# Mutating a minibinder against a Trichinella DUF4440 domain-containing protein

Target sequence: MAVNDAEINEGWKLNFQAQPKLFPLEFSGLINKELREKLEKRIEDYSKQLISANWNSLDGFFYPTNAKVIFPDGKTVNSKEEIVNRLKKESEEKKHQVSYRVEEVVGCDDWAFTRGTFKIQLDKQELDHGKYIIVWRKYKDEYMIYNFIFNSSKSEAK

Starting binder, 72 residues: DERERFKRALAEMGGDGDPEVRRILEAVGDVDDFLQRLAEALQEEDDSDPPAYEAVRRLAAALLEVMARLHR

The two are predicted to dock like this:
């Protein structure tokens, strides 16, 4: 990695995603298979609780203090109780299936982030899709959502 | 207090060469500001604009590093 980033990318096919100078490359030594698998399972479990409307269980995915979610409308919700209430309200308006895809995981001590995409479906018809970032913080040896930012790639819902 | 520690941690990181990241880091006053700016950057991305997406990745990595420094 310290390696010659230019050297690596010079041998690569032309591709925006292969461009050098990325912070994730500088953190590559912090990414491991175990962490990726753990966070992929956490996100999957989170989505299952959300879909099943298990609000008490969903509450347990957020870090106990100062957890924040920024919703696609740009509004920041700053308490675990308000976050769950907002998610509950949105779920009650429509019956949605939500899935998350993890594209990148980076860890740093008791912190990590996941970056990826999400998809919202109703009866197997896609209603929305977008991108997300979750910053995780360890609490009692379990990664909890500390910051959750997501947006819709369909701009009309803003 | 917390704002000063945050700004100090951010300053210690320095900016990288991405103009979008530098612009955001210069405007950030605290964690809440940083998160709002990251959300705006994510909102402005589309799938056909890789440089903007890379800026989001760099901002997320910067946030992670700041958090690690604040909580050592």
């Amino acid at each position: 990695m310290a390696v010659n980033d230019a050297e690596i990318n010079e041998g690569w096919k032309l591709n925006f995603q292969a461009q050098p100078k990325l912070f994730p490359l500088e953190f590559s030594g912090l990414i491991n298979k175990e962490l990726r698998e753990k966070l992929e399972k956490r996100i999957e479990d989170y989505s299952k609780q959300l879909i099943s409307a298990n609000w008490n269980s969903l509450d347990g995915f957020f870090y106990p203090t100062n957890a924040k979610v920024i919703f696609p409308d740009g509004k920041t919700v700053n308490s675990k109780e308000e976050i769950v209430n907002r998610l509950k309200k949105e779920s009650e308006e429509k019956k949605h299936q939500v899935s998350y895809r993890v594209e990148e995981v980076v860890g740093c001590d008791d912190w990590a982030f996941t970056r990826g995409t999400f998809k919202i479906q109703l009866d197997k018809q896609e209603l929305d899709h977008g991108k997300y970032i979750i910053v995780w913080r360890k609490y009692k040896d379990e990664y909890m959502i500390y910051n959750f930012i997501f947006n819709s790639s369909k701009s009309e819902a803003k | 207090d917390e704002r000063e520690r945050f700004k100090r941690a951010l300053a210690e990181m320095g900016g990288d060469g991405d103009p979008e990241v530098r612009r955001i880091l210069e405007a950030v006053g605290d964690v809440d500001d940083f998160l709002q700016r990251l959300a705006e950057a994510l909102q402005e991305e589309d799938d056909s604009d890789p440089p903007a997406y890379e800026a989001v990745r760099r901002l997320a990595a910067a946030l992670l590093e700041v958090m690690a420094r604040l909580h050592r």

The site lay across the target's β-strands, with hydrophobic residues such as Trp111, Phe113, Ile133 and Ile149 flanked by Lys68, Glu104, Arg115 and Lys131. The binder covered it mainly with helices 3 and 4. All structures and outcomes here were computed, not measured.

## 1. Binder positions 53, 64 and 67

Mutating tyrosine 53 to arginine, leucine 64 to valine and methionine 67 to alanine had a strongly negative predicted effect on binding. In the parent's helix 4, Tyr53 hydrogen-bonded to target Arg115, while Leu64 and Met67 packed around target Trp111. The mutant had no reliable pose, perhaps reflecting charge repulsion and lost hydrophobic bulk.

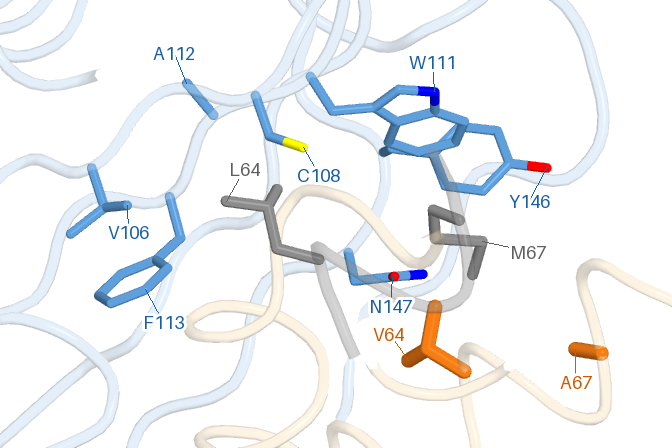
Leucine 64 to valine and methionine 67 to alanine, overlaid on the parent's pose near target Trp111, Phe113 and Tyr146, with old side chains gray, new ones orange and target residues blue. The close-ups each come from a single predicted structure, whose polar contacts are dashed; the text goes by what most predictions agree on, which may be fewer bonds.

## 2. Binder positions 38, 50 and 54

Relative to the parent, the mutant with leucine 38 to tyrosine, proline 50 to alanine and glutamate 54 to glutamine was predicted to bind far worse. It could not be placed confidently. The latter two, in helix 4, had made little contact, but Leu38 in helix 3 had rested on target Ile133 and Ile149, where tyrosine may fit poorly.

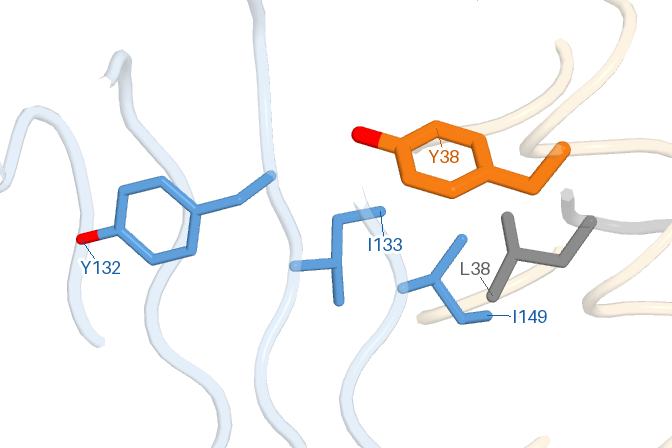
Leucine 38 to tyrosine, overlaid on the parent's pose near target Ile133 and Ile149.

## 3. Binder positions 38 and 65

Modelled binding after mutating leucine 38 to asparagine and glutamate 65 to proline was much weaker, with no dependable pose. Asparagine would put a polar amide against the target's isoleucines. Glu65 had no stable contact, but proline could have disrupted helix 4.

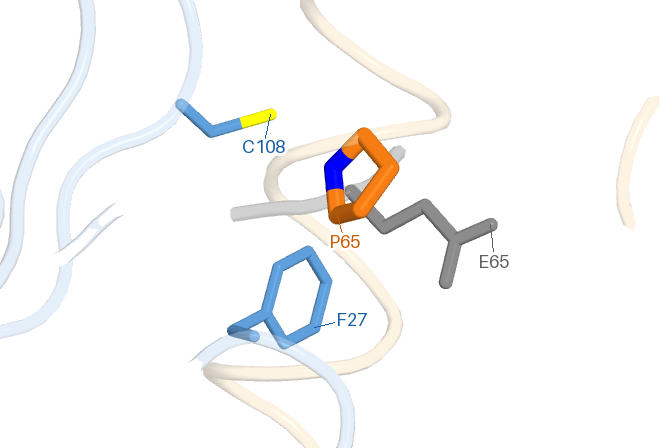
Glutamate 65 to proline, overlaid on the parent's pose near target Phe27 and Cys108.

## 4. Binder positions 54 and 64

The computed effect of mutating glutamate 54 to aspartate and leucine 64 to methionine was strongly negative. No convincing pose emerged. Glu54 had only grazed target Gln17, so suspicion fell on losing Leu64, whose branched shape may suit the patch around target Val106 and Phe113.

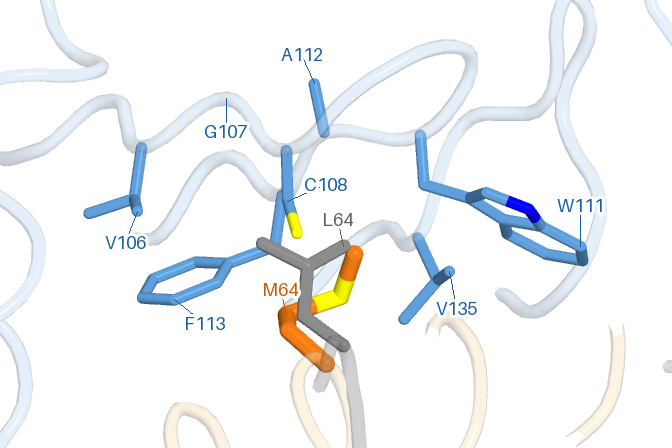
Leucine 64 to methionine, overlaid on the parent's pose near target Val106, Trp111 and Phe113.

## 5. Binder positions 18 and 45

Compared with the parent, mutating aspartate 18 to proline and glutamate 45 to serine gave better predicted binding. Both lay in loops. Pro18 gained packing on target Trp12. Ser45 traded a salt bridge to target Lys131 for a hydrogen bond and kept its backbone bond there. The pose shifted, bringing binder Leu35 against target Lys68. Either mutation could have helped, and this mutant became the parent.

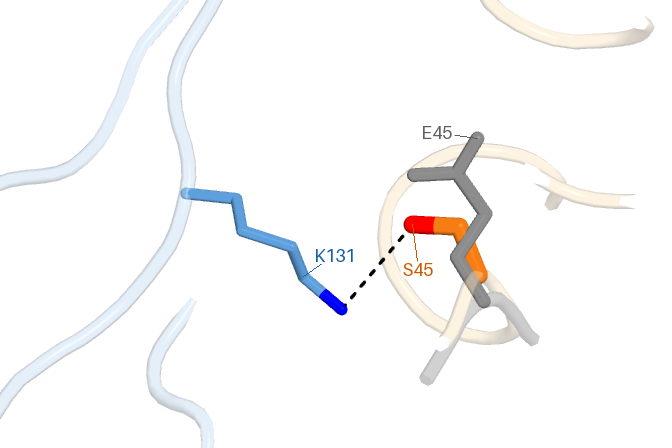
Glutamate 45 to serine beside target Lys131, with the parent overlaid on the mutant's pose.

## 6. Binder positions 32, 36 and 60

Predicted binding after mutating aspartate 32 to tyrosine, glutamine 36 to asparagine and alanine 60 to methionine was much weaker. In helix 3, Asp32 had salt-bridged to target Lys68, and Gln36 had hydrogen-bonded to target Gly74 and Thr76. Ala60, in helix 4, had touched target Phe113. Lost charge, shorter reach or crowding could explain why no pose was trustworthy.

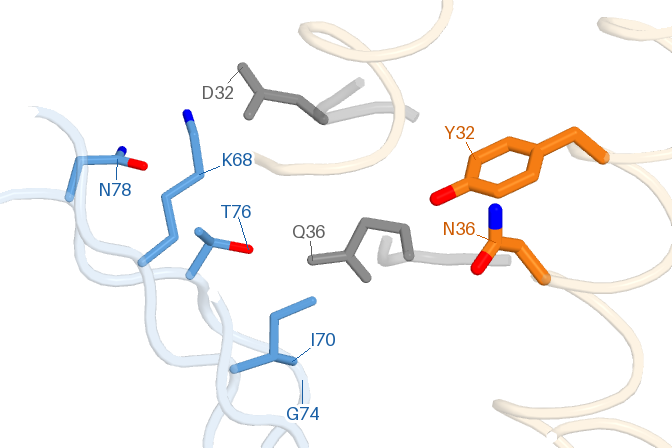
Aspartate 32 to tyrosine and glutamine 36 to asparagine, overlaid on the parent's pose near target Lys68, Gly74 and Thr76.

## 7. Binder positions 17 and 19

Mutating glycine 17 to isoleucine and proline 19 to aspartate had a negative predicted effect. Loop residue Gly17 had brushed target Trp12, whereas isoleucine packed on target Leu22 in a shifted pose. Position 19, in helix 2, made no lasting contact either way. The contacts did not explain the decline.

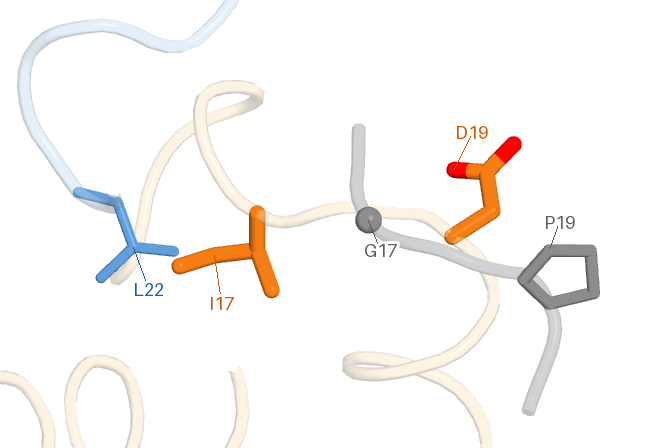
Glycine 17 to isoleucine and proline 19 to aspartate, with target Leu22 and the parent overlaid on the mutant's pose.

## 8. Binder positions 39 and 64

Against the parent, the mutant with alanine 39 to methionine and leucine 64 to phenylalanine was expected to bind far worse. Its placement was uncertain. Ala39 in helix 3 had packed on target Ile70, and Leu64 on the Trp111 patch. Either spot may have lacked room.

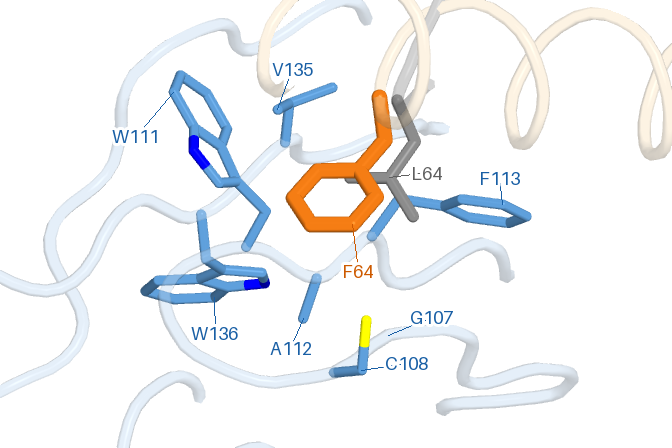
Leucine 64 to phenylalanine, overlaid on the parent's pose near target Trp111, Phe113 and Val135.

## 9. Binder positions 51, 53 and 63

Computed binding after mutating proline 51 to asparagine, tyrosine 53 to leucine and leucine 63 to valine was much weaker. Within helix 4, position 51 stayed clear of the target, Leu53 lost tyrosine's hydrogen bond and packing with target Arg115, and Val63 only skimmed target Val135, where leucine had packed. The pose moved and binder Gln36 lost its hydrogen bonds, apparently outweighing new packing elsewhere.

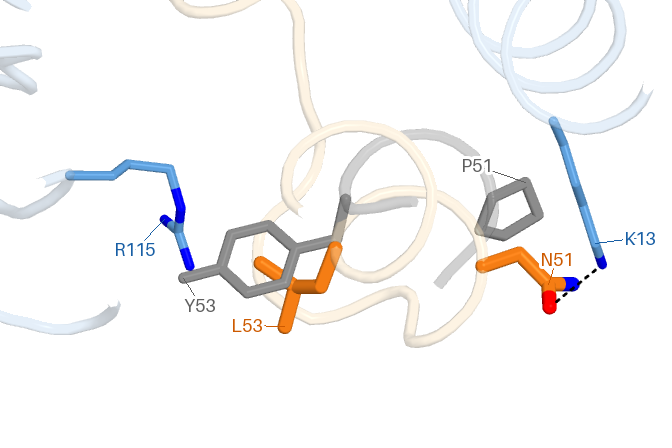
Tyrosine 53 to leucine and proline 51 to asparagine near target Lys13 and Arg115, with the parent overlaid on the mutant's pose.

## 10. Binder positions 39 and 61

The modelled effect of mutating alanine 39 to glutamate and alanine 61 to arginine was strongly negative, leaving no credible pose. Ala39 had faced target Ile70, and Ala61 in helix 4 had lightly touched target Phe113. Burying charges against these nonpolar residues was plausibly costly.

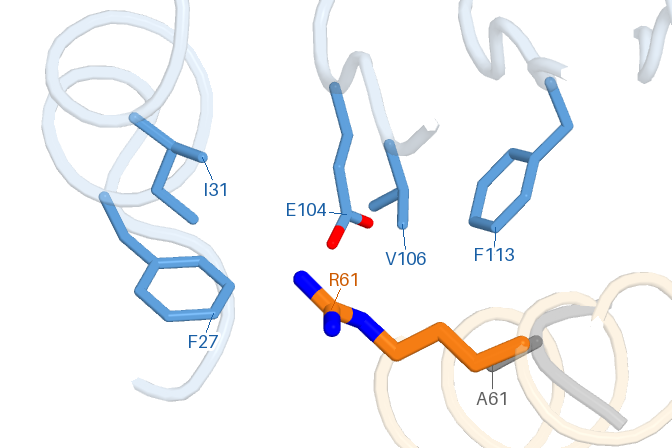
Alanine 61 to arginine, overlaid on the parent's pose near target Phe27, Val106 and Phe113.

## 11. Binder positions 19 and 64

Relative to the parent, mutating proline 19 to arginine and leucine 64 to methionine gave far worse predicted binding. Arg19 found no stable partner, and Met64 kept leucine's contacts. However, the pose shifted: binder Ala68 reached target Trp111, while binder Leu42 lost its backbone bond to target Lys131 and its packing on Asn151. The damage may have been indirect.

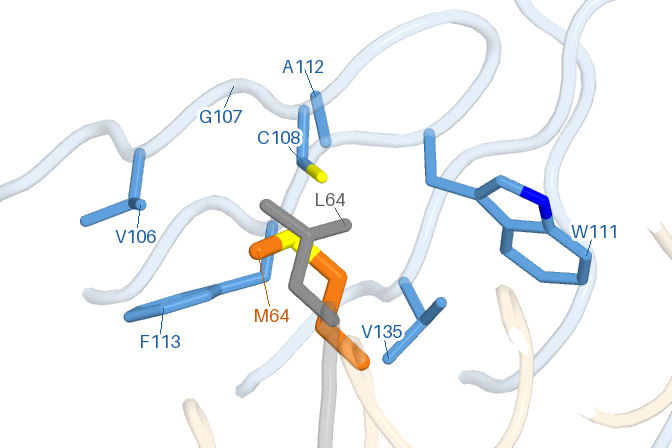
Leucine 64 to methionine near target Val106, Trp111 and Phe113.

## 12. Binder positions 49 and 56

Expected binding after mutating aspartate 49 to serine and valine 56 to isoleucine was much weaker. Loop position 49 stayed out of steady contact. In helix 4, Ile56 packed on target Ile133, which valine had only grazed, and the pose moved. These contacts left the loss unexplained.

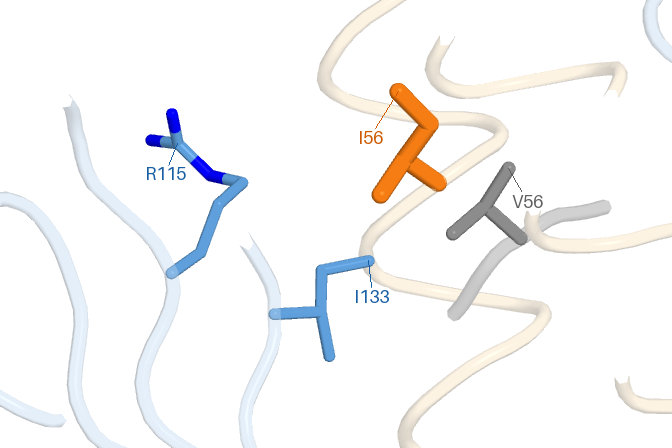
Valine 56 to isoleucine near target Arg115 and Ile133.

## 13. Binder positions 42 and 53

Mutating leucine 42 to phenylalanine and tyrosine 53 to asparagine had a strongly negative computed effect. The mutant had no reliable pose. Leu42 in helix 3 had nestled among target Lys131, Tyr132, Ile133 and Ile149, where a ring may not fit. Asparagine also removed the aromatic face that had met target Arg115.

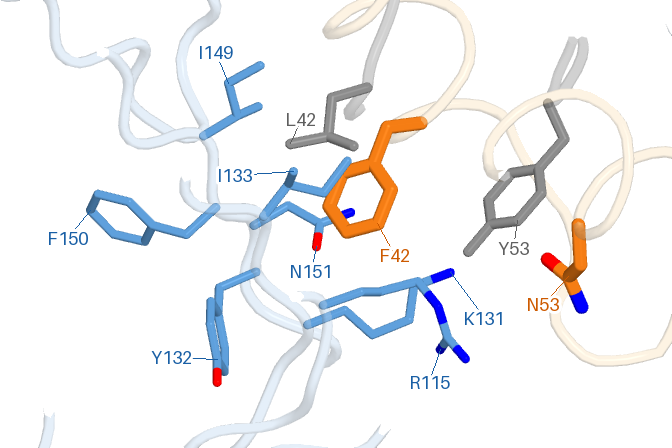
Leucine 42 to phenylalanine and tyrosine 53 to asparagine near target Arg115, Lys131 and Ile133.

## 14. Binder positions 57, 61 and 67

Compared with the parent, the mutant with arginine 57 to serine, alanine 61 to methionine and methionine 67 to tryptophan was predicted to bind far worse. It could not be positioned confidently. In helix 4, serine gave up Arg57's packing and salt bridge with target Glu104, Met61 added bulk near target Phe113, and Trp67 may have crowded target Trp111 and Tyr146.

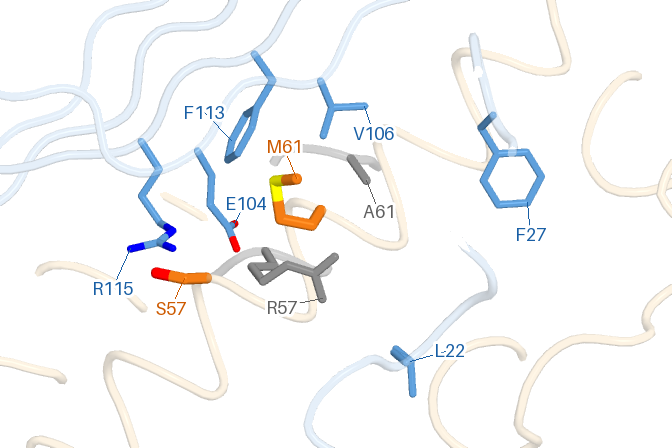
Arginine 57 to serine and alanine 61 to methionine near target Glu104, Val106 and Phe113.

## 15. Binder positions 43, 57 and 61

Predicted binding after mutating glutamine 43 to arginine, arginine 57 to methionine and alanine 61 to methionine was stronger. In a shifted pose, Arg43 in helix 3 added a backbone bond to target Lys131. Met57 gave up the salt bridge but escaped the like charge of target Arg115, packing on target Phe16, Glu104 and Phe113. Met61 packed on target Phe23 and Phe113. Covering these rings probably helped, although Met61 had not been enough in the previous mutant. This became the parent.

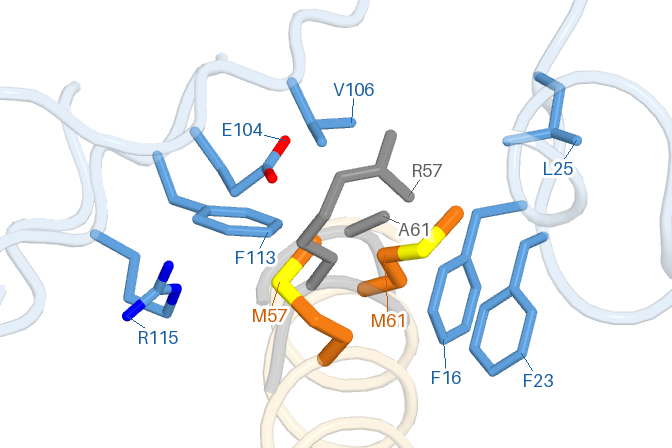
Arginine 57 to methionine and alanine 61 to methionine near target Phe16, Phe23 and Phe113.

## 16. Binder positions 44 and 68

The predicted effect of mutating glutamate 44 to alanine and alanine 68 to lysine was positive. Ala44 in helix 3 brushed target Lys131, where glutamate had made no steady contact. In helix 4, Ala68 had grazed target Trp111, whereas lysine packed on target Cys108 and salt-bridged to Asp109. That pairing may have outweighed binder Ser45's lost side-chain hydrogen bond. Both mutations were kept.

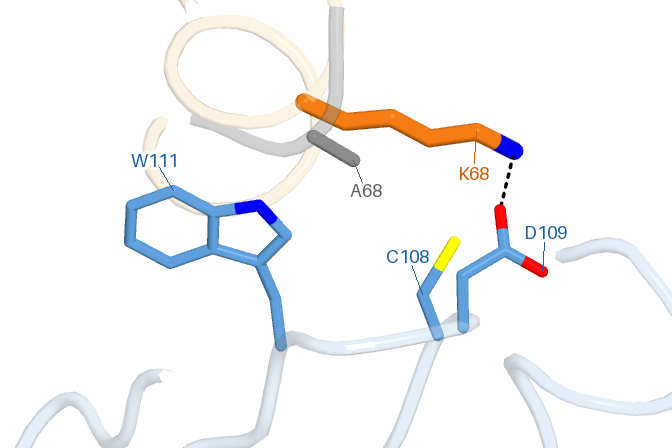
Alanine 68 to lysine near target Cys108, Asp109 and Trp111.

## The final design and what the target wants

The best design combined the mutations from mutants 5, 15 and 16. It had a confidently modelled interface and far better predicted binding than the start.

Final binder: DERERFKRALAEMGGDGPPEVRRILEAVGDVDDFLQRLAEALRASDDSDPPAYEAVMRLAMALLEVMKRLHR

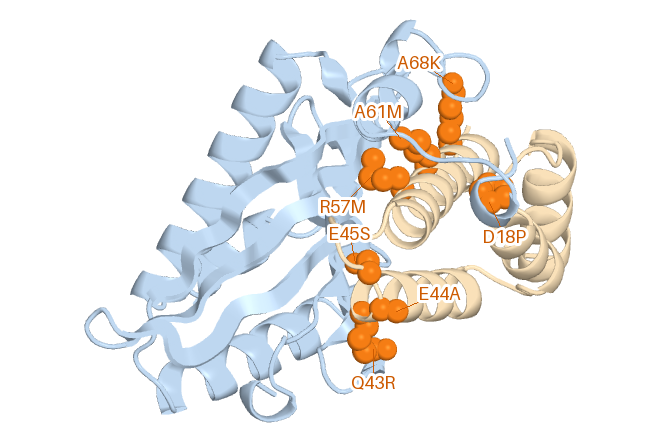
The final complex, with the target pale blue, the binder pale orange and side chains that differ from the start as orange spheres.

The predictions favored a closely fitted hydrophobic center, though mutations always came in groups, so individual preferences remain inferences. On binder helix 3, that meant Leu38 and Leu42 against target Ile133, and small Ala39 against target Ile70. On helix 4, it meant aromatic Tyr53 against target Arg115, flexible Met57 and Met61 over the target's phenylalanines, and Leu64 and Met67 around target Trp111.

At the edges, they favored complementary polar groups: binder Asp32 with target Lys68, binder Gln36 with target Gly74 and Thr76, binder Lys68 with target Asp109, and backbone bonds from binder residues 42, 43 and 45 to target Lys131.

They disfavored replacing binder Leu38, Ala39, Tyr53, Leu64 or Met67, since every mutant that did so was predicted to bind far worse. Bulkier rings in occupied pockets, charges against nonpolar surfaces and proline in the middle of helix 4 also looked best avoided.